# Designing a minibinder against a Bacteroidota HIT domain protein

The binder covers a surface of this HIT domain-containing protein made from a stretch near the N-terminus rich in proline and phenylalanine, a central loop, and a segment toward the C-terminus. All structures and binding outcomes here come from computation, not experiment.

Target: MSPFCPFCAPSIEDAVFGETAHFRAICNIAPILPGHVMIIPKRHYQSLFEVPQPHLYEMILFASRVTAFLKVQYCASGFDWSLQEGVDAGQSVMHLHWHIIPRKKNDLPSSGAWYQKLKEQQMEEIDSQKRPRITPEELKQQSTLLKTAFQQFSQKSDLTPSSID

Starting binder, 89 residues: SYSGFSDEELIEEYKSFGKGFIEYLKEQGLANLSEEALSNMFESNMGQMLMGLLVDVDPNSEAARQLEKEAENIKEELEAEYKAAKAAQ

The two are predicted to dock like this:
């Protein structure tokens, strides 16, 4: 039921900074690290297995483009991509969402120390908003900033002949 | 964005969303969830919705305070429903 999904509610538009025909890129209101964003389908799919196969190609390409943007925007040297499938894997919103988390040298105690960082923050999962949330004002500022920057980035990238062909 | 909604309409929207969320979890089998999963689902779903409504409200207003209070009311209601579901197992 989409009426009980916050990613389907009109208010999600305040977090959106980019989109394709079937997907949105949204700011995370409880980021683990700076630039932590998510890719979500516009339609209410709970699982990757519900997504039509042609749209899966669109999703991967969009995630790749958002990652390339975040590399520039946050001066990132690496990325984690994470998707939890089902409650037992820690999925907390039953609307498919793909986490993209920019990484930098020394941003965690070690390069793969996700669980140690979460453990230090009272063992919160990657797909959790128990972490400190940004303020509504910070969300507006971040989404506006990223929207403008992503549009400029996309205009430069979309004008290359290879992206059209 | 809830353009054109009064503060009272935003509060009612949050209350209605919360009731629907609790009913959804009950339909999925509330007793089958761990306390950690329940807590994570509450914070993620209701917190995301709350954030969206607070964007449109003066943070120092009565409406902002009432939205925060409603979040606590919904949390207490969900916890009571969870305890009842567990007791019925």
């Amino acid at each position: 039921m989409s009426p009980f999904c916050p990613f389907c509610a009109p208010s999600i538009e305040d977090a959106v900074f980019g989109e394709t025909a079937h997907f949105r890129a949204i700011c995370n209101i409880a980021p683990i690290l700076p630039g932590h964003v998510m890719i979500i389908p516009k339609r209410h799919y709970q699982s990757l297995f519900e997504v039509p196969q042609p749209h899966l190609y669109e999703m991967i390409l969009f995630a790749s483009r958002v990652t390339a943007f975040l590399k520039v925007q946050y001066c990132a040297s690496g990325f984690d991509w994470s998707l939890q499938e089902g409650v037992d894997a820690g999925q907390s919103v039953m609307h498919l969402h793909w986490h993209i988390i920019p990484r930098k040298k020394n941003d965690l105690p070690s390069s793969g120390a996700w669980y140690q960082k979460l453990k230090e923050q009272q063992m919160e999962e990657i797909d959790s908003q128990k972490r400190p949330r940004i303020t509504p004002e910070e969300l507006k500022q971040q989404s506006t900033l990223l929207k403008t920057a992503f549009q400029q980035f996309s205009q430069k990238s979309d004008l290359t002949p290879s992206s059209i062909d | 964005s809830y353009s054109g909604f009064s503060d009272e309409e935003l509060i009612e929207e949050y209350k209605s969303f919360g009731k629907g969320f609790i009913e959804y979890l009950k339909e999925q089998g509330l007793a089958n969830l761990s306390e950690e999963a329940l807590s994570n689902m509450f914070e993620s779903n209701m917190g995301q919705m709350l954030m969206g409504l607070l964007v449109d409200v003066d943070p120092n207003s009565e409406a902002a305070r009432q939205l925060e209070k409603e979040a606590e009311n919904i949390k207490e209601e969900l916890e009571a429903e969870y305890k009842a579901a567990k007791a019925a197992q």

Each design is built from, and compared with, the incumbent, the best design so far. Replacements are always in the binder, and the partners they touch belong to the target.

1. Problem: M46 has no steady partner, M51 rests on target I29 and I134–P136 and L139, and V55 meets D14, P136 and K140. What does M46Q/M51V/V55I do? Solution: Predicted affinity decreases. V51 loses I134 and T135, I55 loses K140, and binder E43 loses its salt bridge to R133. Valine may be too short to fill the pocket.

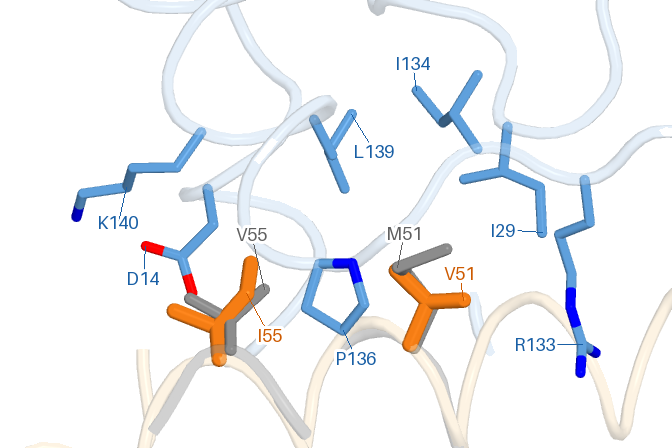
M51V and V55I near target I29, P136 and D14, with old side chains gray, new ones orange and target residues blue. These views use one predicted model apiece and draw its polar contacts as dashes; the text follows the consensus of the predictions, so the two can differ.

2. Problem: How does F17M/N40S/M51V fare, given that F17 covers target F4, C5 and P6, N40 grazes S92, and M51 lies against I29 and P136? Solution: It is predicted to weaken binding greatly. M17 keeps only F4, and V51 only I29 and P136, suggesting a loss of buried nonpolar surface at both sites.

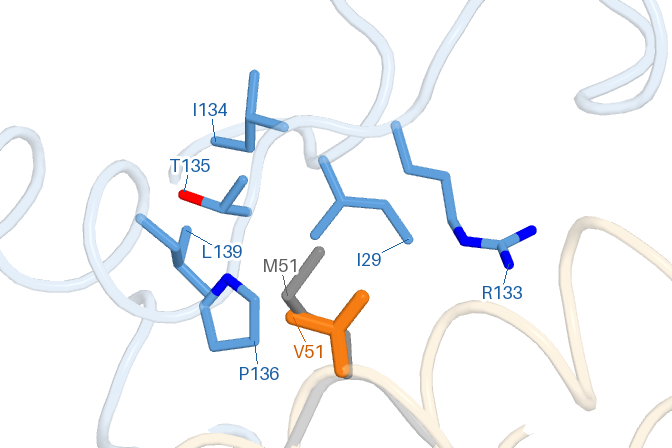
M51V beside target I29, P136 and L139.

3. Problem: S1 hydrogen-bonds backbone to backbone with target P10, F21 brushes F4, and V55 sits on P136. What follows from S1M/F21W/V55Q? Solution: Predicted affinity falls sharply, and no reliable binding arrangement emerges. Polar glutamine may suit the proline surface poorly, but the cause cannot be isolated.

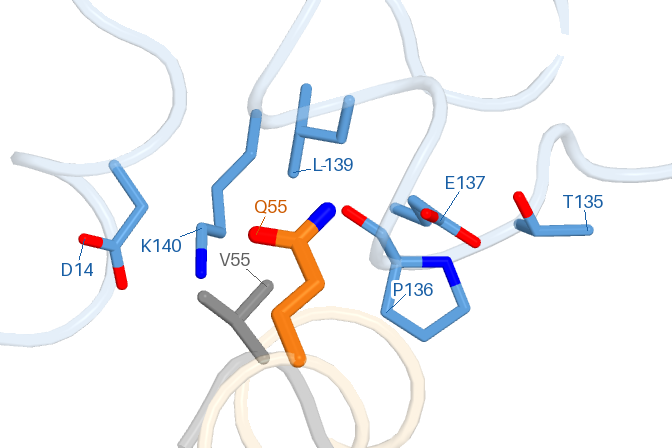
V55Q laid onto the earlier pose, near target D14 and P136.

4. Problem: F5 has no stable partner, E36 lies near the like-charged target E125, and A37 skims V87. What does F5W/E36Q/A37Q bring? Solution: It is predicted to strengthen binding and becomes the incumbent. Q37 lies against V87 and hydrogen-bonds to its backbone and to D88, while Q36 removes a likely repulsion. Both plausibly help; W5 finds no steady partner.

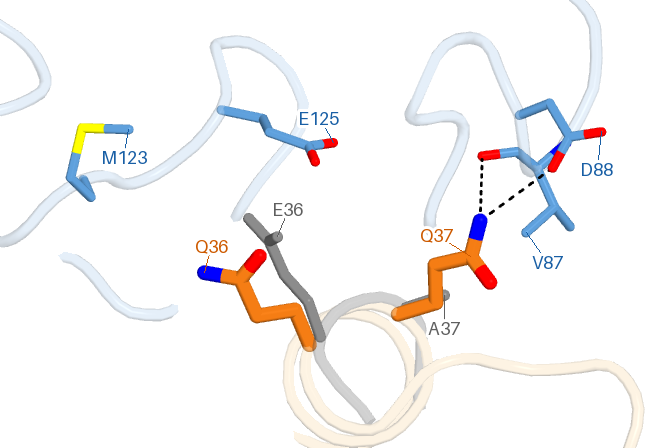
A37Q and E36Q with target V87, D88 and E125.

5. Problem: What happens with Y24H/M51K/L53I, where Y24 touches target F4 and hydrogen-bonds to Q46, M51 occupies the I29 pocket, and L53 grazes S11? Solution: Predicted binding diminishes severely, leaving no dependable pose. Burying lysine's charge among nonpolar residues is one possible cost, and shortening residue 24 another.

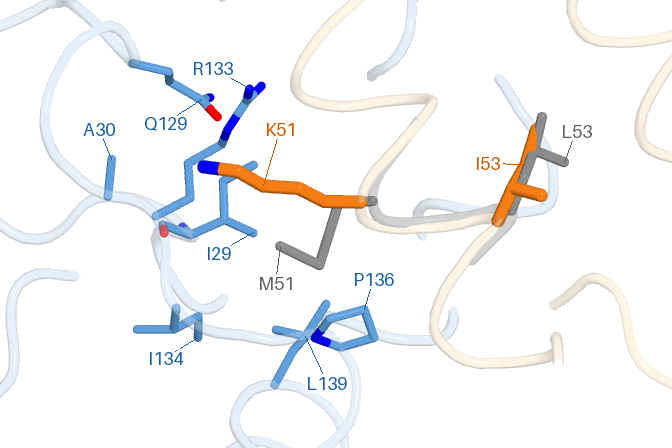
M51K and L53I overlaid on the earlier pose, near target I29 and L139.

6. Problem: S39 brushes target K130, E43 forms a salt bridge with R133, and N45 nestles against P6 and V93, hydrogen-bonding to the S92 backbone. Does S39Q/E43Y/N45H help or hurt? Solution: Predicted affinity decreases greatly. H45 adds backbone hydrogen bonds to F4 and M94, but Y43 trades the salt bridge for contact with E124 and E125. That trade may outweigh the additions.

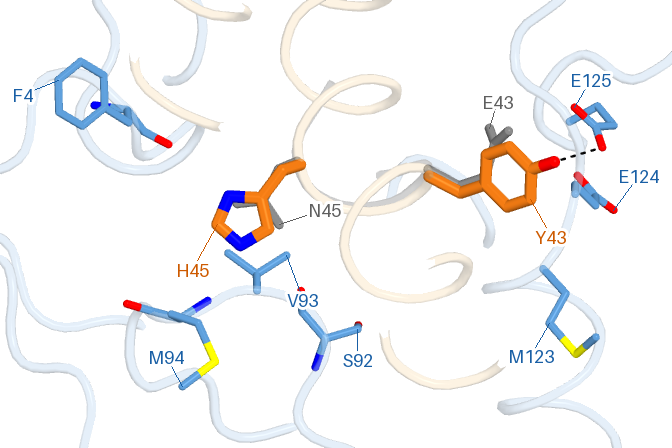
N45H and E43Y among target F4, S92, M94 and E125.

7. Problem: S44 hydrogen-bonds to target S92 and Q129, M49 covers A9, and M51 sits between I29 and L139. What comes of S44A/M49A/M51F? Solution: Predicted affinity is essentially unchanged, so the incumbent stays. The serine's hydrogen bonds and the A9 contact go, but F51 keeps most of the pocket and binder D56 pairs with K140. Gains and losses may cancel.

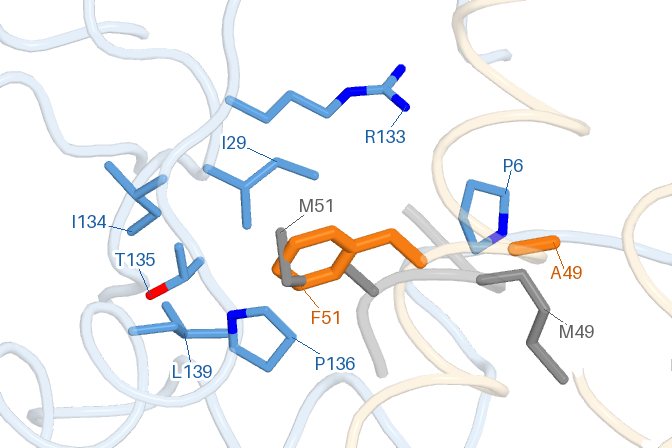
M51F and M49A near target I29, L139 and P6.

8. Problem: How does S44G/Q48V/L53H compare, when S44 hydrogen-bonds to target S92, Q48 spans P6, F7 and I29, and L53 skims S11? Solution: It is predicted to diminish binding markedly. G44 hardly reaches the target, V48 loses F7, and binder F17 slips off C5 and P6. Glycine and branched valine may also destabilize the helix.

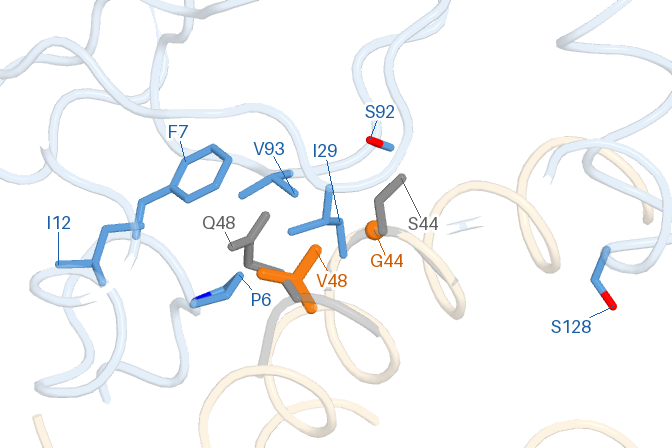
Q48V and S44G with target P6, F7, I29 and S92.

9. Problem: F21 grazes target F4, N40 now hydrogen-bonds to D127 and S128, and S44 to S92 and Q129. What does F21L/N40G/S44A change? Solution: Predicted binding weakens. L21 settles against F4, but those hydrogen bonds disappear. Since design 7 accommodates S44A, a mid-helix glycine at 40 is a likelier suspect.

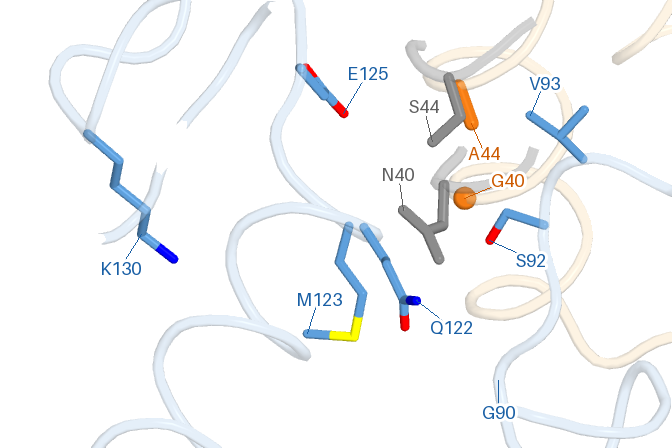
S44A and N40G near target S92, Q122 and M123.

10. Problem: Y2 lies on target P10 and S11, M41 on S92, and L54 on P136. What is the effect of Y2W/M41Y/L54M? Solution: Predicted affinity drops steeply, with no trustworthy placement of the binder. A rigid tyrosine might crowd the S92 loop, though no contacts confirm this.

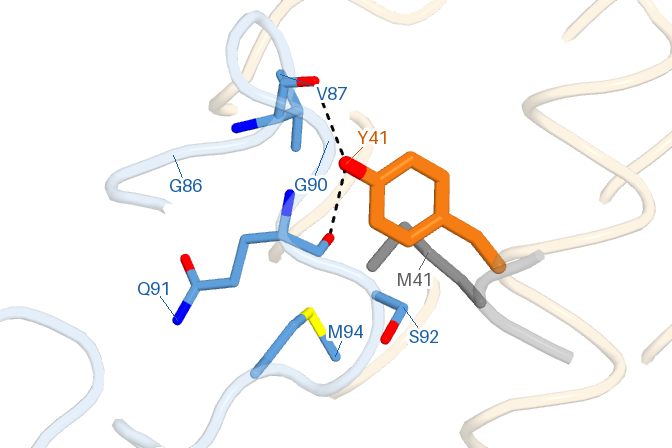
M41Y beside target V87, S92 and M94.

11. Problem: G20 just reaches target F4, M51 lines the I29 pocket, and V55 touches D14 and P136. Where does G20A/M51H/V55I lead? Solution: It is predicted to boost binding and takes over as incumbent. A20 rests on P3 and F4, and probably steadies its helix. H51 keeps I29, P136 and L139 while hydrogen-bonding to the I134 backbone. I55 retains valine's partners and also appears in design 1, so the other replacements seem likelier contributors.

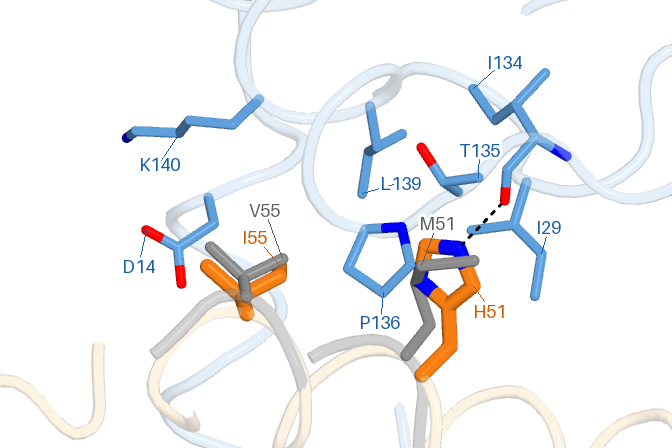
M51H and V55I with target I29, I134, P136 and D14.

12. Problem: In this incumbent, N40 skims target S92 and Q122, E43 has a backbone hydrogen bond with R133, and L54 grazes P136. What about N40S/E43F/L54V? Solution: Predicted binding is much weaker, and the pose becomes uncertain. As in design 6, an aromatic ring displaces an acid near R133, a plausible shared cause.

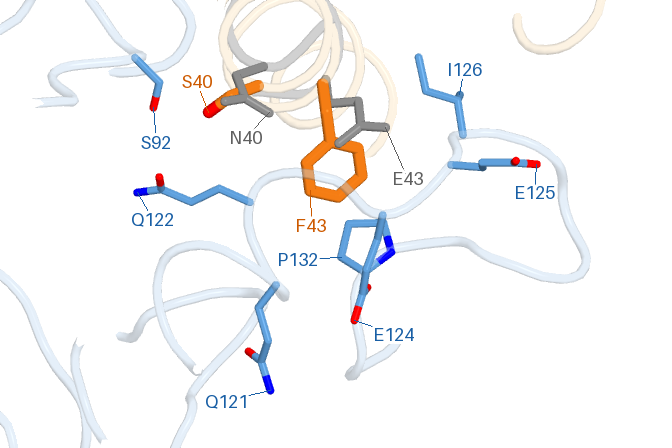
E43F and N40S near target S92, Q122 and E125.

13. Problem: What results from A20P/Q36T/M49A, with A20 against target P3 and F4, Q36 brushing M123, and M49 on A9? Solution: Predicted affinity declines. P20 makes only glancing contact, A49 shifts to F4, and binder F17 loses P3, C5 and P6. Proline probably distorts the first helix.

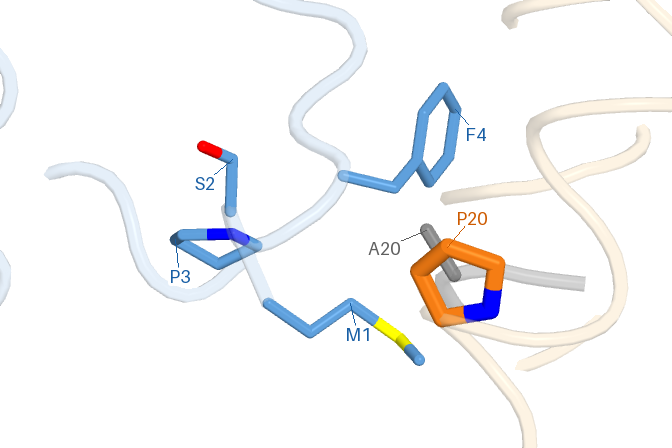
A20P beside target P3 and F4.

14. Problem: F17 covers target P3 through P6, N40 skims Q122, and E79 has no steady partner. How does F17W/N40S/E79V perform? Solution: It is predicted to weaken binding substantially. W17 and S40 gain backbone hydrogen bonds to P3 and Q122, respectively, but W17 abandons C5 and P6, as methionine does. Phenylalanine's shape seems to fit best, although both designs also carry N40S.

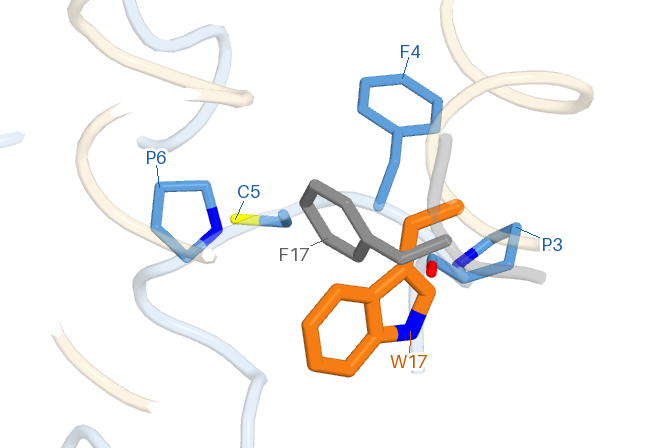
F17W against target P3, F4, C5 and P6.

15. Problem: A20 sits on target P3 and F4, Q36 grazes M123, and S39 brushes I126. What does A20R/Q36E/S39A do? Solution: A large decrease in affinity is predicted. R20 hydrogen-bonds to the P3 backbone but gives up the snug packing, and binder F17 loses P3. Arginine may be too large here, and E36 restores a charge that possibly repels E125.

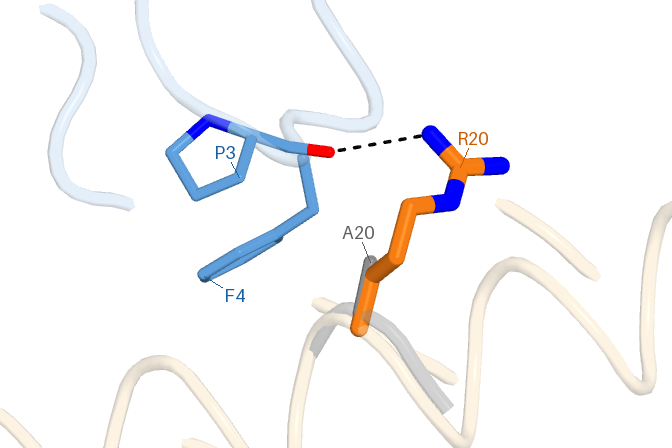
A20R near target P3 and F4.

16. Problem: Q37 hydrogen-bonds to target D88, E43 to R133, and H51 to the I134 backbone. How does Q37R/E43V/H51Y fare? Solution: Predicted binding diminishes drastically, without a credible pose. All these bonds are at risk. Phenylalanine is accommodated at 51 in design 7, so ring size alone is an unlikely explanation.

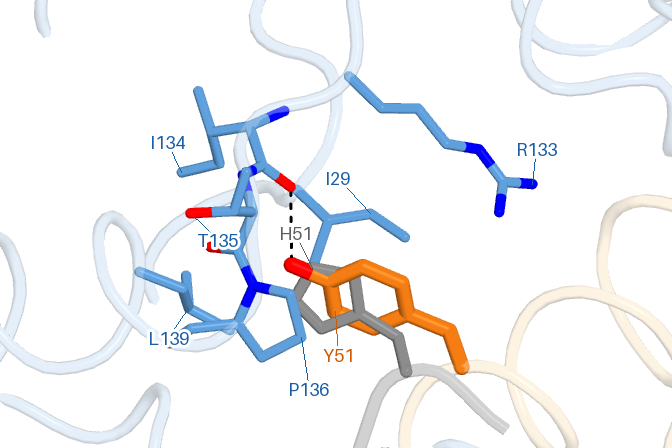
H51Y with target I29, I134 and P136.

17. Problem: S1 hydrogen-bonds to target P10 and E13, A20 meets P3 and F4, and Y24 hydrogen-bonds to Q46. What follows from S1T/A20L/Y24F? Solution: Predicted affinity decreases. T1 loses E13, L20 loses F4, and F24 keeps its packing but lacks the hydroxyl for Q46. Any of these losses could contribute.

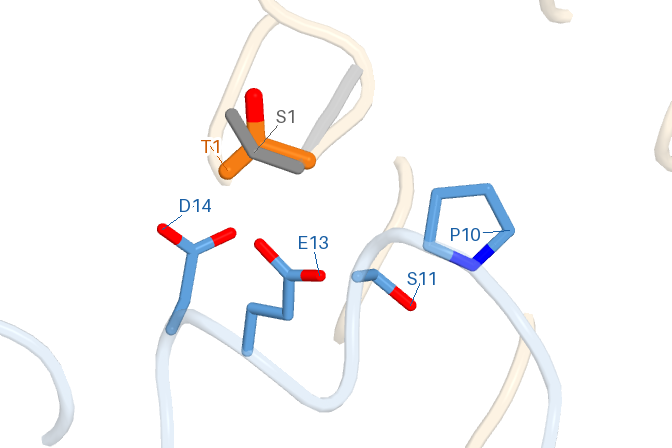
S1T near target P10 and E13.

The best overall is design 11, which carries F5W/E36Q/A37Q and G20A/M51H/V55I. It has a confidently modelled interface and is predicted to bind far more strongly than the starting binder.

Final binder: SYSGWSDEELIEEYKSFGKAFIEYLKEQGLANLSEQQLSNMFESNMGQMLHGLLIDVDPNSEAARQLEKEAENIKEELEAEYKAAKAAQ

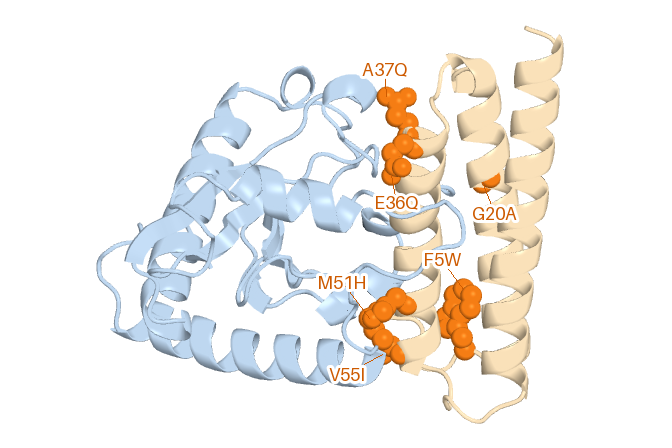
The final complex, with the target pale blue, the binder pale orange and side chains that differ from the start as orange spheres.

Because replacements come in groups, preferences at single positions remain inferences. Over target P3–P6, the predictions favor phenylalanine at binder position 17 and a small alanine at 20, with Y24 reaching Q46. Along the target's central loop, they favor Q37 hydrogen-bonding to D88, flexible M41 against S92, and N45 meeting the S92 backbone. Binder Q48 spans P6, F7 and I29. The pocket of target I29, P136 and L139 suits a sizeable uncharged side chain at 51, especially histidine with its hydrogen bond, beside a nonpolar residue at 55. The predictions also favor a neutral residue at 36 and glutamate at 43, near target R133. They argue against glycine or proline within the binding helices, bulk at 20, valine or lysine at 51, and trading close nonpolar packing for an extra hydrogen bond.